A methionine on one of the target's helices, close to an arginine, a histidine and a tryptophan, lay between the two helices of the starting binder. The target was a nitroreductase family protein from Myxococcota, possibly a single domain of it, and the binder was a 66-residue minibinder. All structures and binding outcomes here were computed, and none came from an experiment.

Target sequence: MARGALGVKRLDASARRLHAAHTMQLDTALSLRRSVRAFLPREVPRETLASIFARAQQSPSWCNIQPWRVWVASGEARVRLVAGLVEGAKARMPEPDVAFPGDYPEPYGTHRKQCGKALYEAMGVARDDMVGRHHAWMRNFVAFDAPHVAIVGIDRRFGLYAALDVGCWLQSVLLLATSEGVSTCAQAALATYPDVARKELGVGDDVQILFGIAMGYEDERAAANECRTTRGPLDANVTFVG

Starting binder: MSETESEIELEILDEIEEAVKDILSELLDEIEYGDDSDVNPPEGEYLIFYIYNKFMKILEKLRNEI

Structure prediction before any mutation:
Amino acid sequence: MARGALGVKRLDASARRLHAAHTMQLDTALSLRRSVRAFLPREVPRETLASIFARAQQSPSWCNIQPWRVWVASGEARVRLVAGLVEGAKARMPEPDVAFPGDYPEPYGTHRKQCGKALYEAMGVARDDMVGRHHAWMRNFVAFDAPHVAIVGIDRRFGLYAALDVGCWLQSVLLLATSEGVSTCAQAALATYPDVARKELGVGDDVQILFGIAMGYEDERAAANECRTTRGPLDANVTFVG
Amino acid sequence: MSETESEIELEILDEIEEAVKDILSELLDEIEYGDDSDVNPPEGEYLIFYIYNKFMKILEKLRNEI
Repeated sequence: MARGALGVKRLDASARRLHAAHTMQLDTALSLRRSVRAFLPREVPRETLASIFARAQQSPSWCNIQPWRVWVASGEARVRLVAGLVEGAKARMPEPDVAFPGDYPEPYGTHRKQCGKALYEAMGVARDDMVGRHHAWMRNFVAFDAPHVAIVGIDRRFGLYAALDVGCWLQSVLLLATSEGVSTCAQAALATYPDVARKELGVGDDVQILFGIAMGYEDERAAANECRTTRGPLDANVTFVG
Repeated sequence: MSETESEIELEILDEIEEAVKDILSELLDEIEYGDDSDVNPPEGEYLIFYIYNKFMKILEKLRNEI
């Protein structure tokens, strides 16, 4: 990215936020986007949320079928959704519409363990602290205190390719939110008790719920938000054949 | 019931609580930090926290009766 000799420095956090609201380079959004696990109670303006989701409609899909179905809970609807999920987590085993992954074969099992270790260390939760680990676990079901929760699903008749389409849509949402200064965390945990979203948000039985998205403004003081994950080298995942 | 008897009962409940927490944290470690691929079902964390929640509720009830 080129900058004139005396323009506003990109590294100034305040200047970046103002610039991000109107113009953000793709590489900047990719580097800034991360999973935020503690949010301020301040709500995102409805027009900002609507803009993010409207622009995300440009996401590609096989045969352009656009299979994502989305319910965005705010205010009282968010409160009822979260209360039901917490009640479920305290009293019931999971009942997701789509089975959560089982074993992760190597090297992916190591990646999962490293991610979990980094998060607990950032939060200062000791391995023998059952109360602290339970508290950290339960924060998933309150969507990390985010004021907005999007529940995402597809028609029950769809399979793998529609889920890939939702993945493209999800990354578009995450990057667009980042460009607006809105933080996010995509969570499988929000799909653990789909009956709650059906009751509180009116999600139909024709939809299999895949995950949720916590959305709001980052609480930068929270230790959990200091966690950073790394990425492996290019040749771990990409082979050029020529 | 004497205060000494109640103190003994509460101490027993405290010891049971700590023993159960220790057991559950060890199981949770095997799921989250262990190298053992045999202990990695998708519901393992949910099961451990389900047991924890039920046990703590029972302890709360018993403490309230003392």

That methionine was the target's Met130, and its neighbours were Arg133, His134 and Trp137. The binder's first helix ran past Met130 toward a basic stretch of the target formed by Arg112, Lys113, Lys117 and Arg127. Its second helix lay across His134 and Trp137 and reached the target loop carrying Met93, Pro94 and Phe100. Each mutant was built on, and compared with, the best design up to that point, called the baseline. All mutations were in the binder.

Incorporating E32W, E45D and Y52V was predicted to reduce affinity sharply. In the baseline, Glu32 formed a salt bridge with the target's Arg133, Glu45 formed one with Arg112, and Tyr52 rested on Met130 and His134. The mutant had no reliable bound structure. Removing one acid, shortening another and shrinking an aromatic side chain could each have contributed.

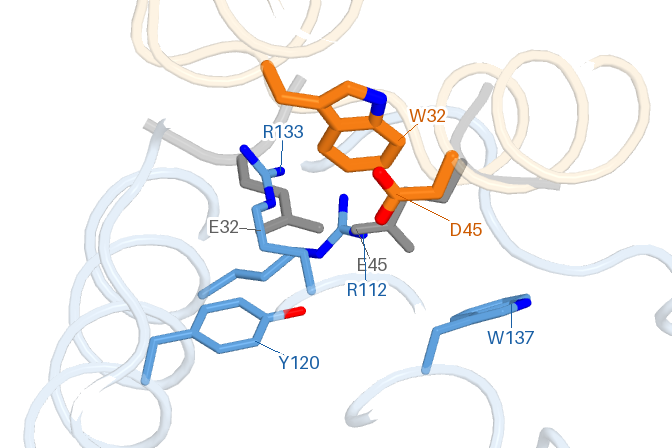
E32W and E45D near Arg112, Tyr120, Arg133 and Trp137, with old side chains in gray, new ones in orange and target residues in blue. Each close-up shows one of several predicted models, with close polar atoms joined by dashes; the text follows the consensus of the predictions, so the two can differ.

Predicted engagement of the target by the D29W and F49V mutant waned. The binder's Asp29 had paired with Arg133, while Phe49 had sat among the target's Met130, Arg133, His134 and Trp137. The new complex could not be modelled with confidence. Tryptophan cannot supply a negative charge, and valine probably left much of the ring's space empty.

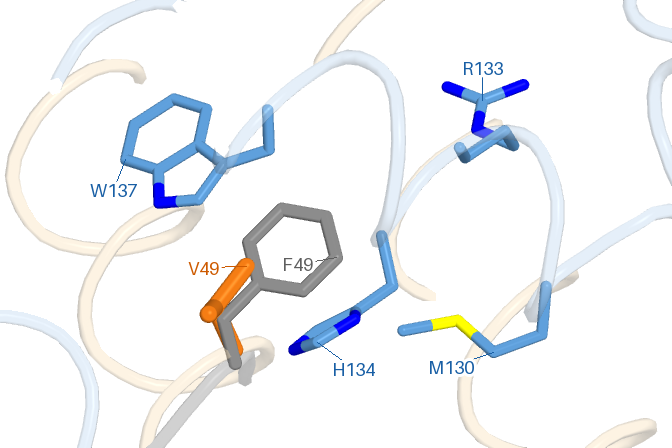
F49V beside the target's Met130, Arg133, His134 and Trp137.

The binder bearing N40Y and F49S was expected to engage the target less tightly than the baseline did. Its position on the target was again uncertain. Serine offered even less surface than valine in place of Phe49, but the mutant also replaced the loop residue Asn40, which had hydrogen-bonded to the target's Arg112, so the cause remained ambiguous.

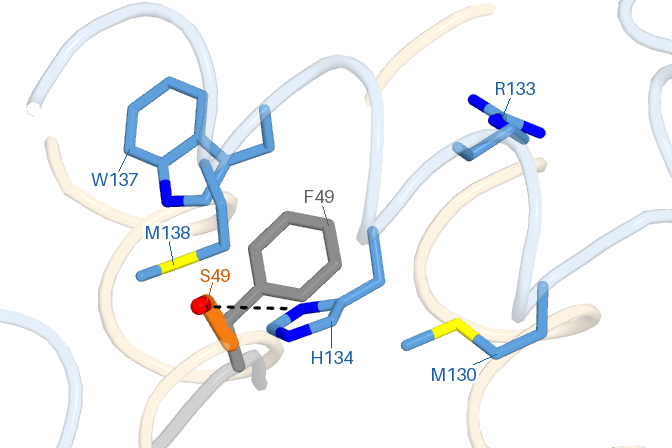
F49S with the target's Met130, Arg133, His134, Trp137 and Met138.

For Y52K with K54L, the computation gave weaker binding. Both sites were on the second helix, where Tyr52 covered the target's Met130 and His134 and Lys54 only grazed Ala91. No dependable structure emerged. Putting a charge in place of the ring beside a methionine seemed the likelier cause, although neither mutation was tried alone.

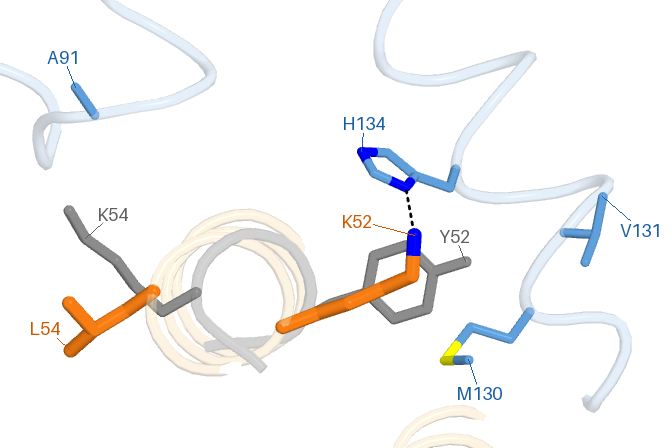
Y52K and K54L near the target's Ala91, Met130, Val131 and His134.

Y33F and F49H were evaluated together, and the predicted effect on binding was strongly favorable. Tyr33 had touched the target's Lys117 and Arg127, whereas Phe33 also lay against Lys113, Gly116 and Tyr120. Losing the hydroxyl may have let the ring settle against the helix and the nonpolar stems of those basic residues. His49 gave up contact with Met130 and Arg133 but stayed on Trp137 and added a hydrogen bond to His134, combining a flat ring with polar atoms. Although the binder's Asn53 lost its bond to the Ala89 backbone, the pair was carried forward as the new baseline.

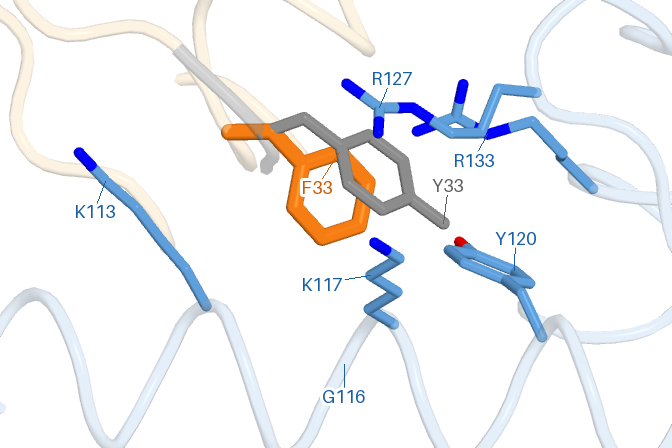
Y33F among the target's Lys113, Gly116, Lys117, Tyr120 and Arg127.

Introducing S25F and P42A was predicted to lower affinity. Ser25, on the first helix, had fitted against the target's Asp128 and Met130. Phe25 lay on Arg127 and Asp128 instead, and the binder's Asp29 stopped packing against Arg127, suggesting that the ring crowded a space suited to a small residue. Ala42 touched the target's Phe100, as proline had.

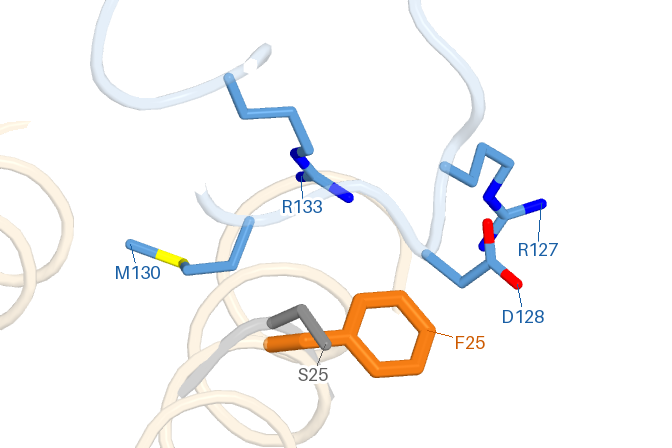
S25F beside the target's Arg127, Asp128, Met130 and Arg133.

Modelled engagement by the K21L, P42D and E45W mutant intensified, and it became the baseline. Leu21 lost lysine's contact with the target's Val131 but offered Met130 an uncharged partner. Asp42, near the start of the second helix, kept Phe100 and gained a hydrogen bond to Tyr104. Nearby, the binder's Pro41 met Tyr104 and Asn40 bonded to the Pro101 backbone, while farther along Asn53 regained Ala89. Trp45 lay on Trp137, as glutamate had. The new contacts clustered around position 42, though its share of the gain was not isolated.

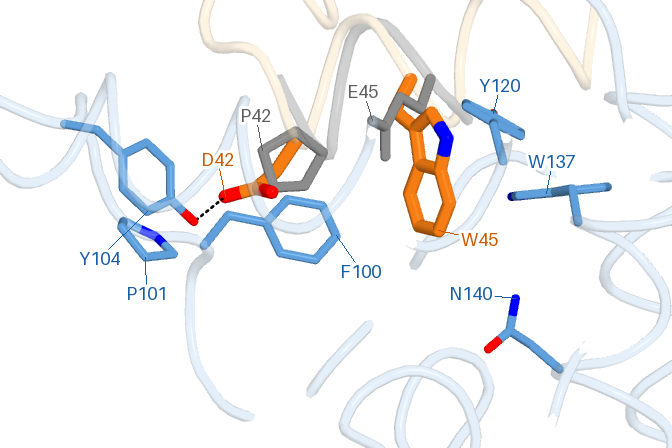
P42D and E45W with the target's Phe100, Pro101, Tyr104 and Trp137.

With L21A, I58V and I66A, the binder was predicted to hold the target less tightly than the baseline did. Ala21 still reached the target's Met130, presumably covering less of it than leucine had. Positions 58 and 66 made no consistent contact before or after, so any effect from them was probably indirect.

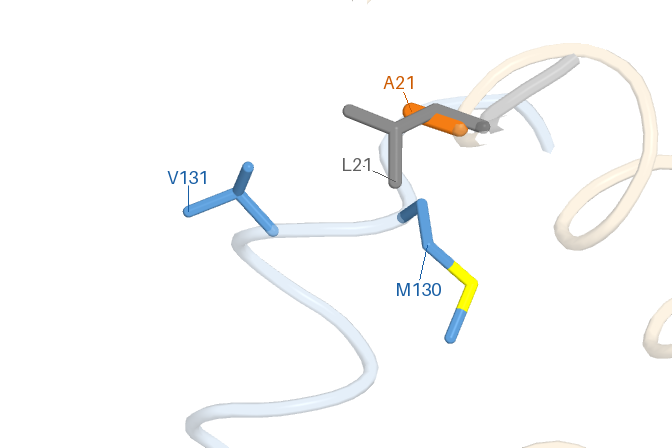
L21A next to the target's Met130 and Val131.

The computed result for I31V, H49K and Y52F was much weaker binding. Ile31 had only brushed the target's Arg112, His49 had engaged His134 and Trp137, and Tyr52 had covered Met130 and His134. The mutant could not be placed reliably. H49K was the most drastic chemical change, replacing a compact ring with a flexible cation near the target's Arg133, and was therefore the main suspect.

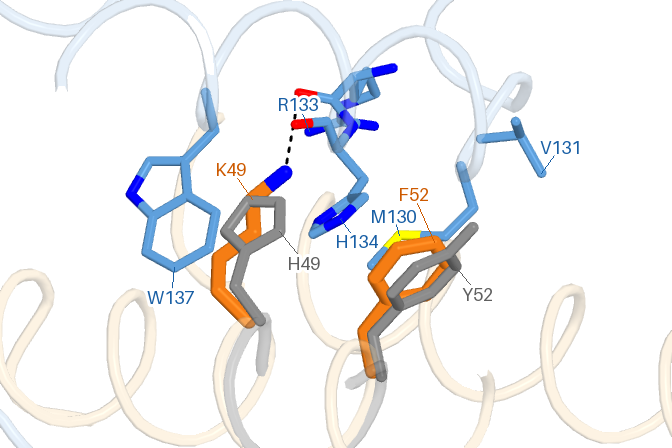
H49K and Y52F near the target's Met130, Arg133, His134 and Trp137.

When F33Y, Y46A and H49R were assessed, the prediction was strongly unfavorable. The binder's Tyr46 had nestled among Pro94, Phe100, Trp137 and Phe141 and hydrogen-bonded to Thr192, a pocket that alanine could hardly fill. The mutant also restored the hydroxyl at position 33 and put a cation in place of His49. No trustworthy complex was obtained, and the three effects could not be separated.

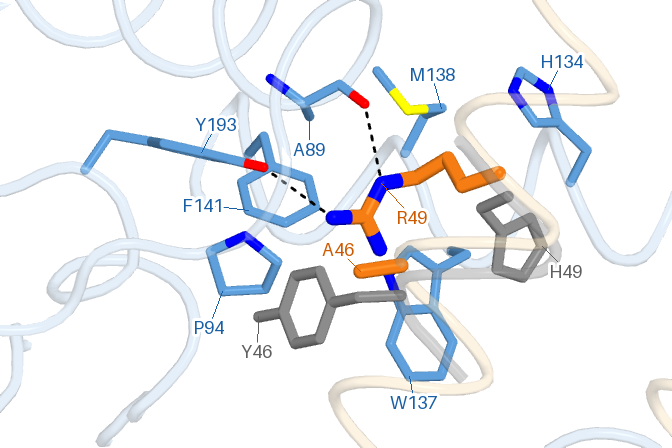
H49R and Y46A with the target's Pro94, His134, Trp137 and Phe141.

Adding L21Y, L28K and E32R was expected to cut affinity steeply. Along the first helix, Leu21 had touched the target's Met130, Leu28 had touched Met130 and Arg133, and Glu32 had bonded to Tyr120 and Arg133. The binding arrangement became uncertain. New positive charges facing an arginine-rich surface offered a plausible explanation.

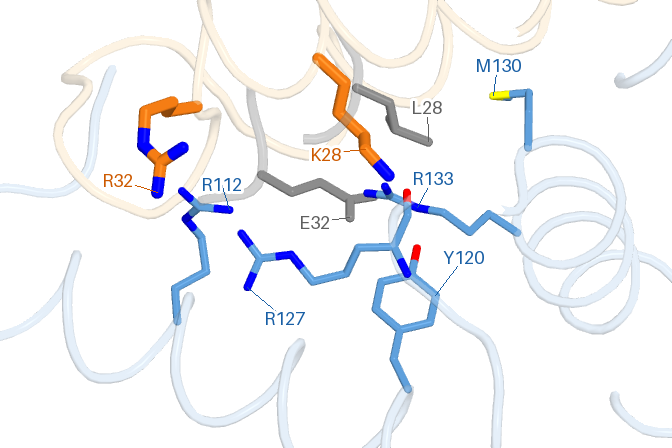
E32R and L28K, laid onto the earlier design's pose, near the target's Arg112, Tyr120, Met130 and Arg133.

Computed engagement by the E43N, Y46F and L47R mutant weakened. Phe46 occupied the same pocket as tyrosine but could not hydrogen-bond to the target's Thr192. Asn43 only skimmed Phe100, where glutamate had packed, and Arg47 took over leucine's contact with Met93. The binder's Asp42 also came away from Phe100 and Tyr104, so the decline may have reflected loosening along this whole end of the helix.

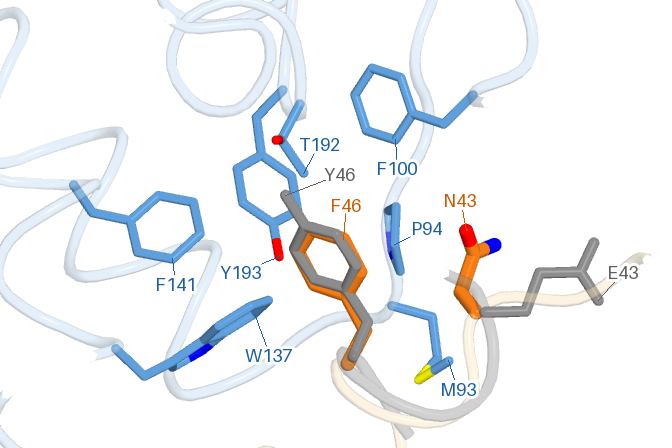
Y46F and E43N among the target's Met93, Pro94, Phe100, Trp137 and Thr192.

The binder carrying F33M, E43T and Y52M was modelled as engaging the target far less tightly than the baseline did. Met33 kept only the target's Lys113 from the broad surface that phenylalanine had covered, and the binder's Ser25, Asp29 and Glu32 also lost contacts. Thr43 left Phe100, while Met52 retained Met130 and His134 and added Val131. Despite a new contact between the binder's Trp45 and Tyr120, the pattern suggested that the ring at position 33 had steadied the first helix.

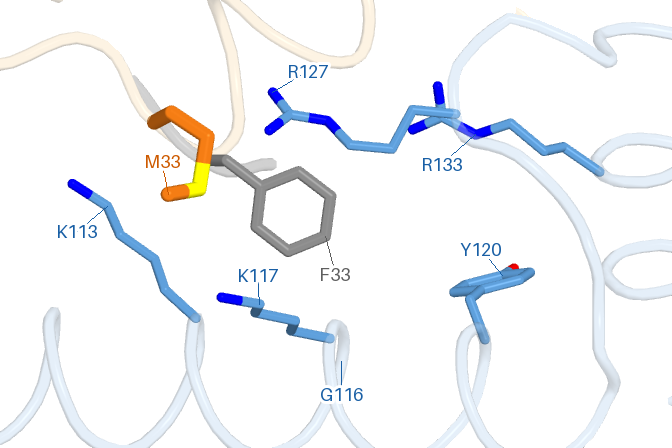
F33M beside the target's Lys113, Gly116, Lys117, Tyr120 and Arg127.

Calculations for D29E with Y50F indicated weaker binding. Glu29 preserved the salt bridges to the target's Arg127 and Arg133, and Phe50 lay on Ala91, Arg92 and Met93 just as tyrosine had, so their own contacts did not explain the result. The binder's Glu32, however, swung from Tyr120 and Arg133 to Arg112, perhaps displaced by the longer acid one turn away.

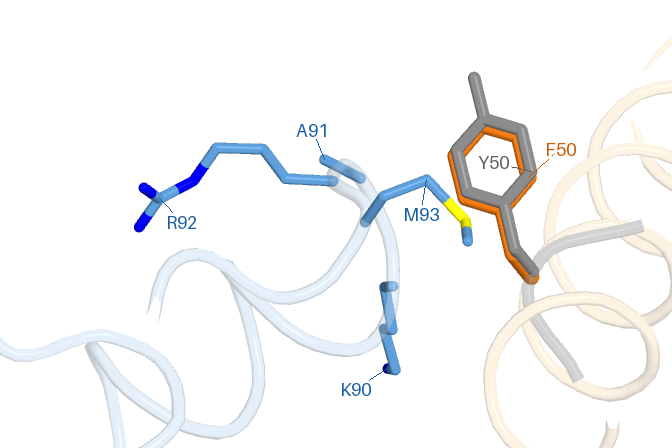
Y50F against the target's Lys90, Ala91, Arg92 and Met93.

L21D, L28F and D29S were examined together, and the forecast for binding was decidedly unfavorable. The mutant, which had no credible placement, put a charge where Leu21 had met the target's Met130 and a bulkier group where Leu28 had fitted against Met130 and Arg133. It also removed the acid that had bridged Arg127 and Arg133. Any of these could have mattered.

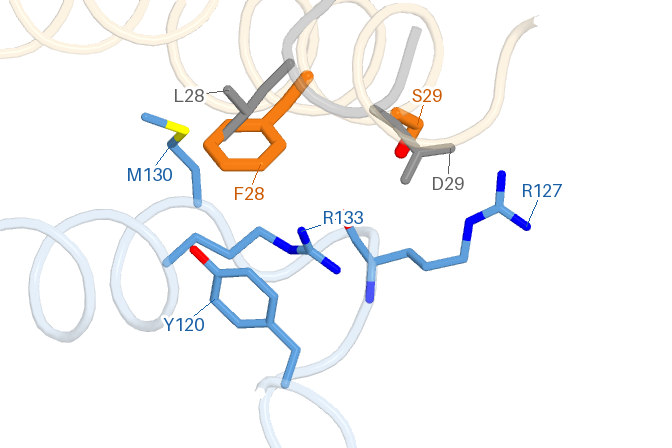
L28F and D29S near the target's Tyr120, Arg127, Met130 and Arg133.

Incorporating S25A, E32L and W45E was predicted to boost affinity, and this mutant became the baseline. Ala25 kept serine's contacts with the target's Asp128 and Met130, and alanine generally favors a helix. Leu32 gave up glutamate's bonds to Tyr120 and Arg133, and its backbone hydrogen-bonded to Arg112. Position 45 returned to glutamate and still touched Trp137. The contacts did not clearly account for the gain, but they showed that neither an acid at position 32 nor tryptophan at 45 was required.

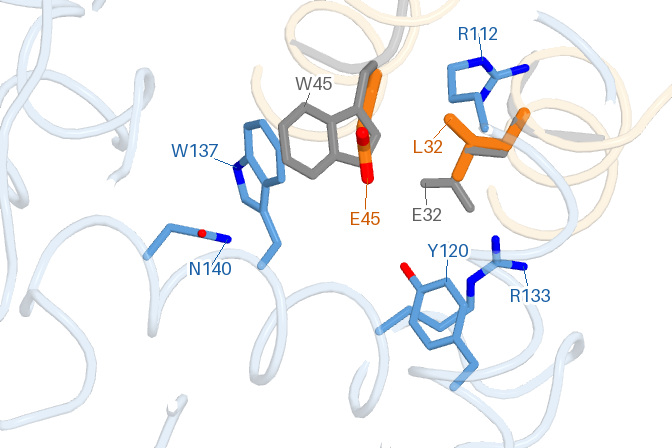
E32L and W45E with the target's Arg112, Tyr120, Arg133 and Trp137.

Predicted engagement by the L32R, Y50W and N53S mutant declined. Arg32 bonded to the target's Tyr120 but brought its charge close to Arg133. Trp50 stayed on Arg92 and Met93 and bonded to the Ala91 backbone. Ser53 still touched Lys90 but lacked asparagine's hydrogen bonds to Ala89 and His134. Those losses and the likely repulsion may have outweighed new salt bridges from the binder's Asp42 and Glu45 to Arg112.

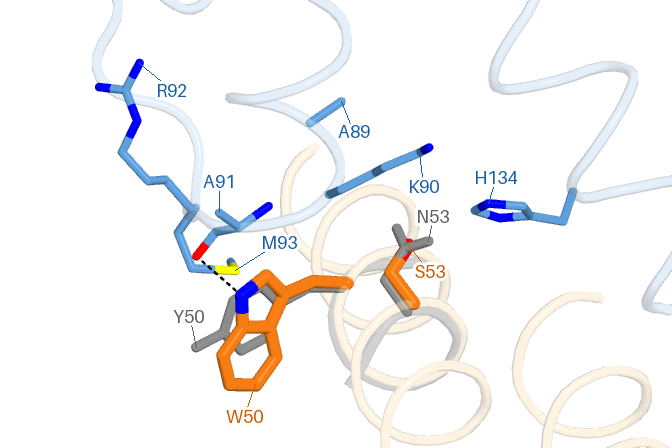
Y50W and N53S beside the target's Ala89, Lys90, Ala91, Met93 and His134.

The binder bearing L24I and Y52F was expected to engage the target about as tightly as the baseline, which was retained. Ile24 touched the target's Met130 as leucine had. Phe52 kept Met130 and His134 and added Val131, while the binder's Ile48 slipped off Met130. The hydroxyl at position 52 thus appeared dispensable, which strengthened the earlier suspicion of H49K without clearing I31V.

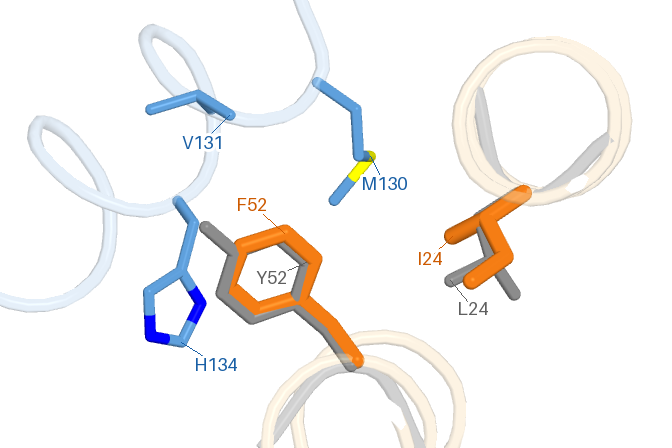
Y52F and L24I around the target's Met130, Val131 and His134.

The best design overall was the baseline established by S25A, E32L and W45E. It differed from the start by K21L, S25A, E32L, Y33F, P42D and F49H, and it was predicted to bind far more strongly, with a confidently modelled interface.

Final binder: MSETESEIELEILDEIEEAVLDILAELLDEILFGDDSDVNPDEGEYLIHYIYNKFMKILEKLRNEI

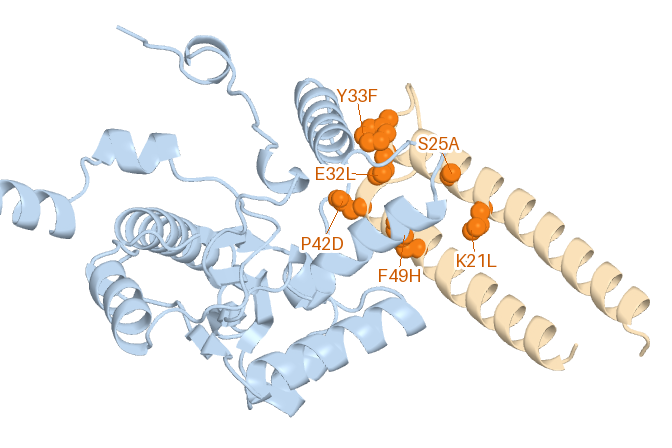
The whole final complex, with the target in pale blue, the binder in pale orange and side chains that differ from the start as orange spheres.

The predictions favored surrounding the target's Met130 with nonpolar surface: leucine at binder positions 21 and 28, leucine or isoleucine at 24, a small residue at 25 and an aromatic ring at 52. Against the basic stretch, they favored Asp29 opposite Arg133 and Phe33 spread over Lys113, Gly116, Lys117 and Tyr120, with leucine accepted at 32. On the binder's second helix, they favored side chains that both packed and hydrogen-bonded: Asp42 to Tyr104, Tyr46 to Thr192 within the aromatic pocket, His49 to His134, and Asn53 to Ala89 and His134. Tyr50 remained the preferred partner for the target's Ala91 to Met93.

The features to avoid, by the same predictions, were positive charge near the target's Arg133, charged groups against Met130, bulk at binder position 25, and loss of the rings at 33, 46 or 49. Because every mutation was tried alongside others, these preferences were inferences from combinations, and their individual weights remained uncertain.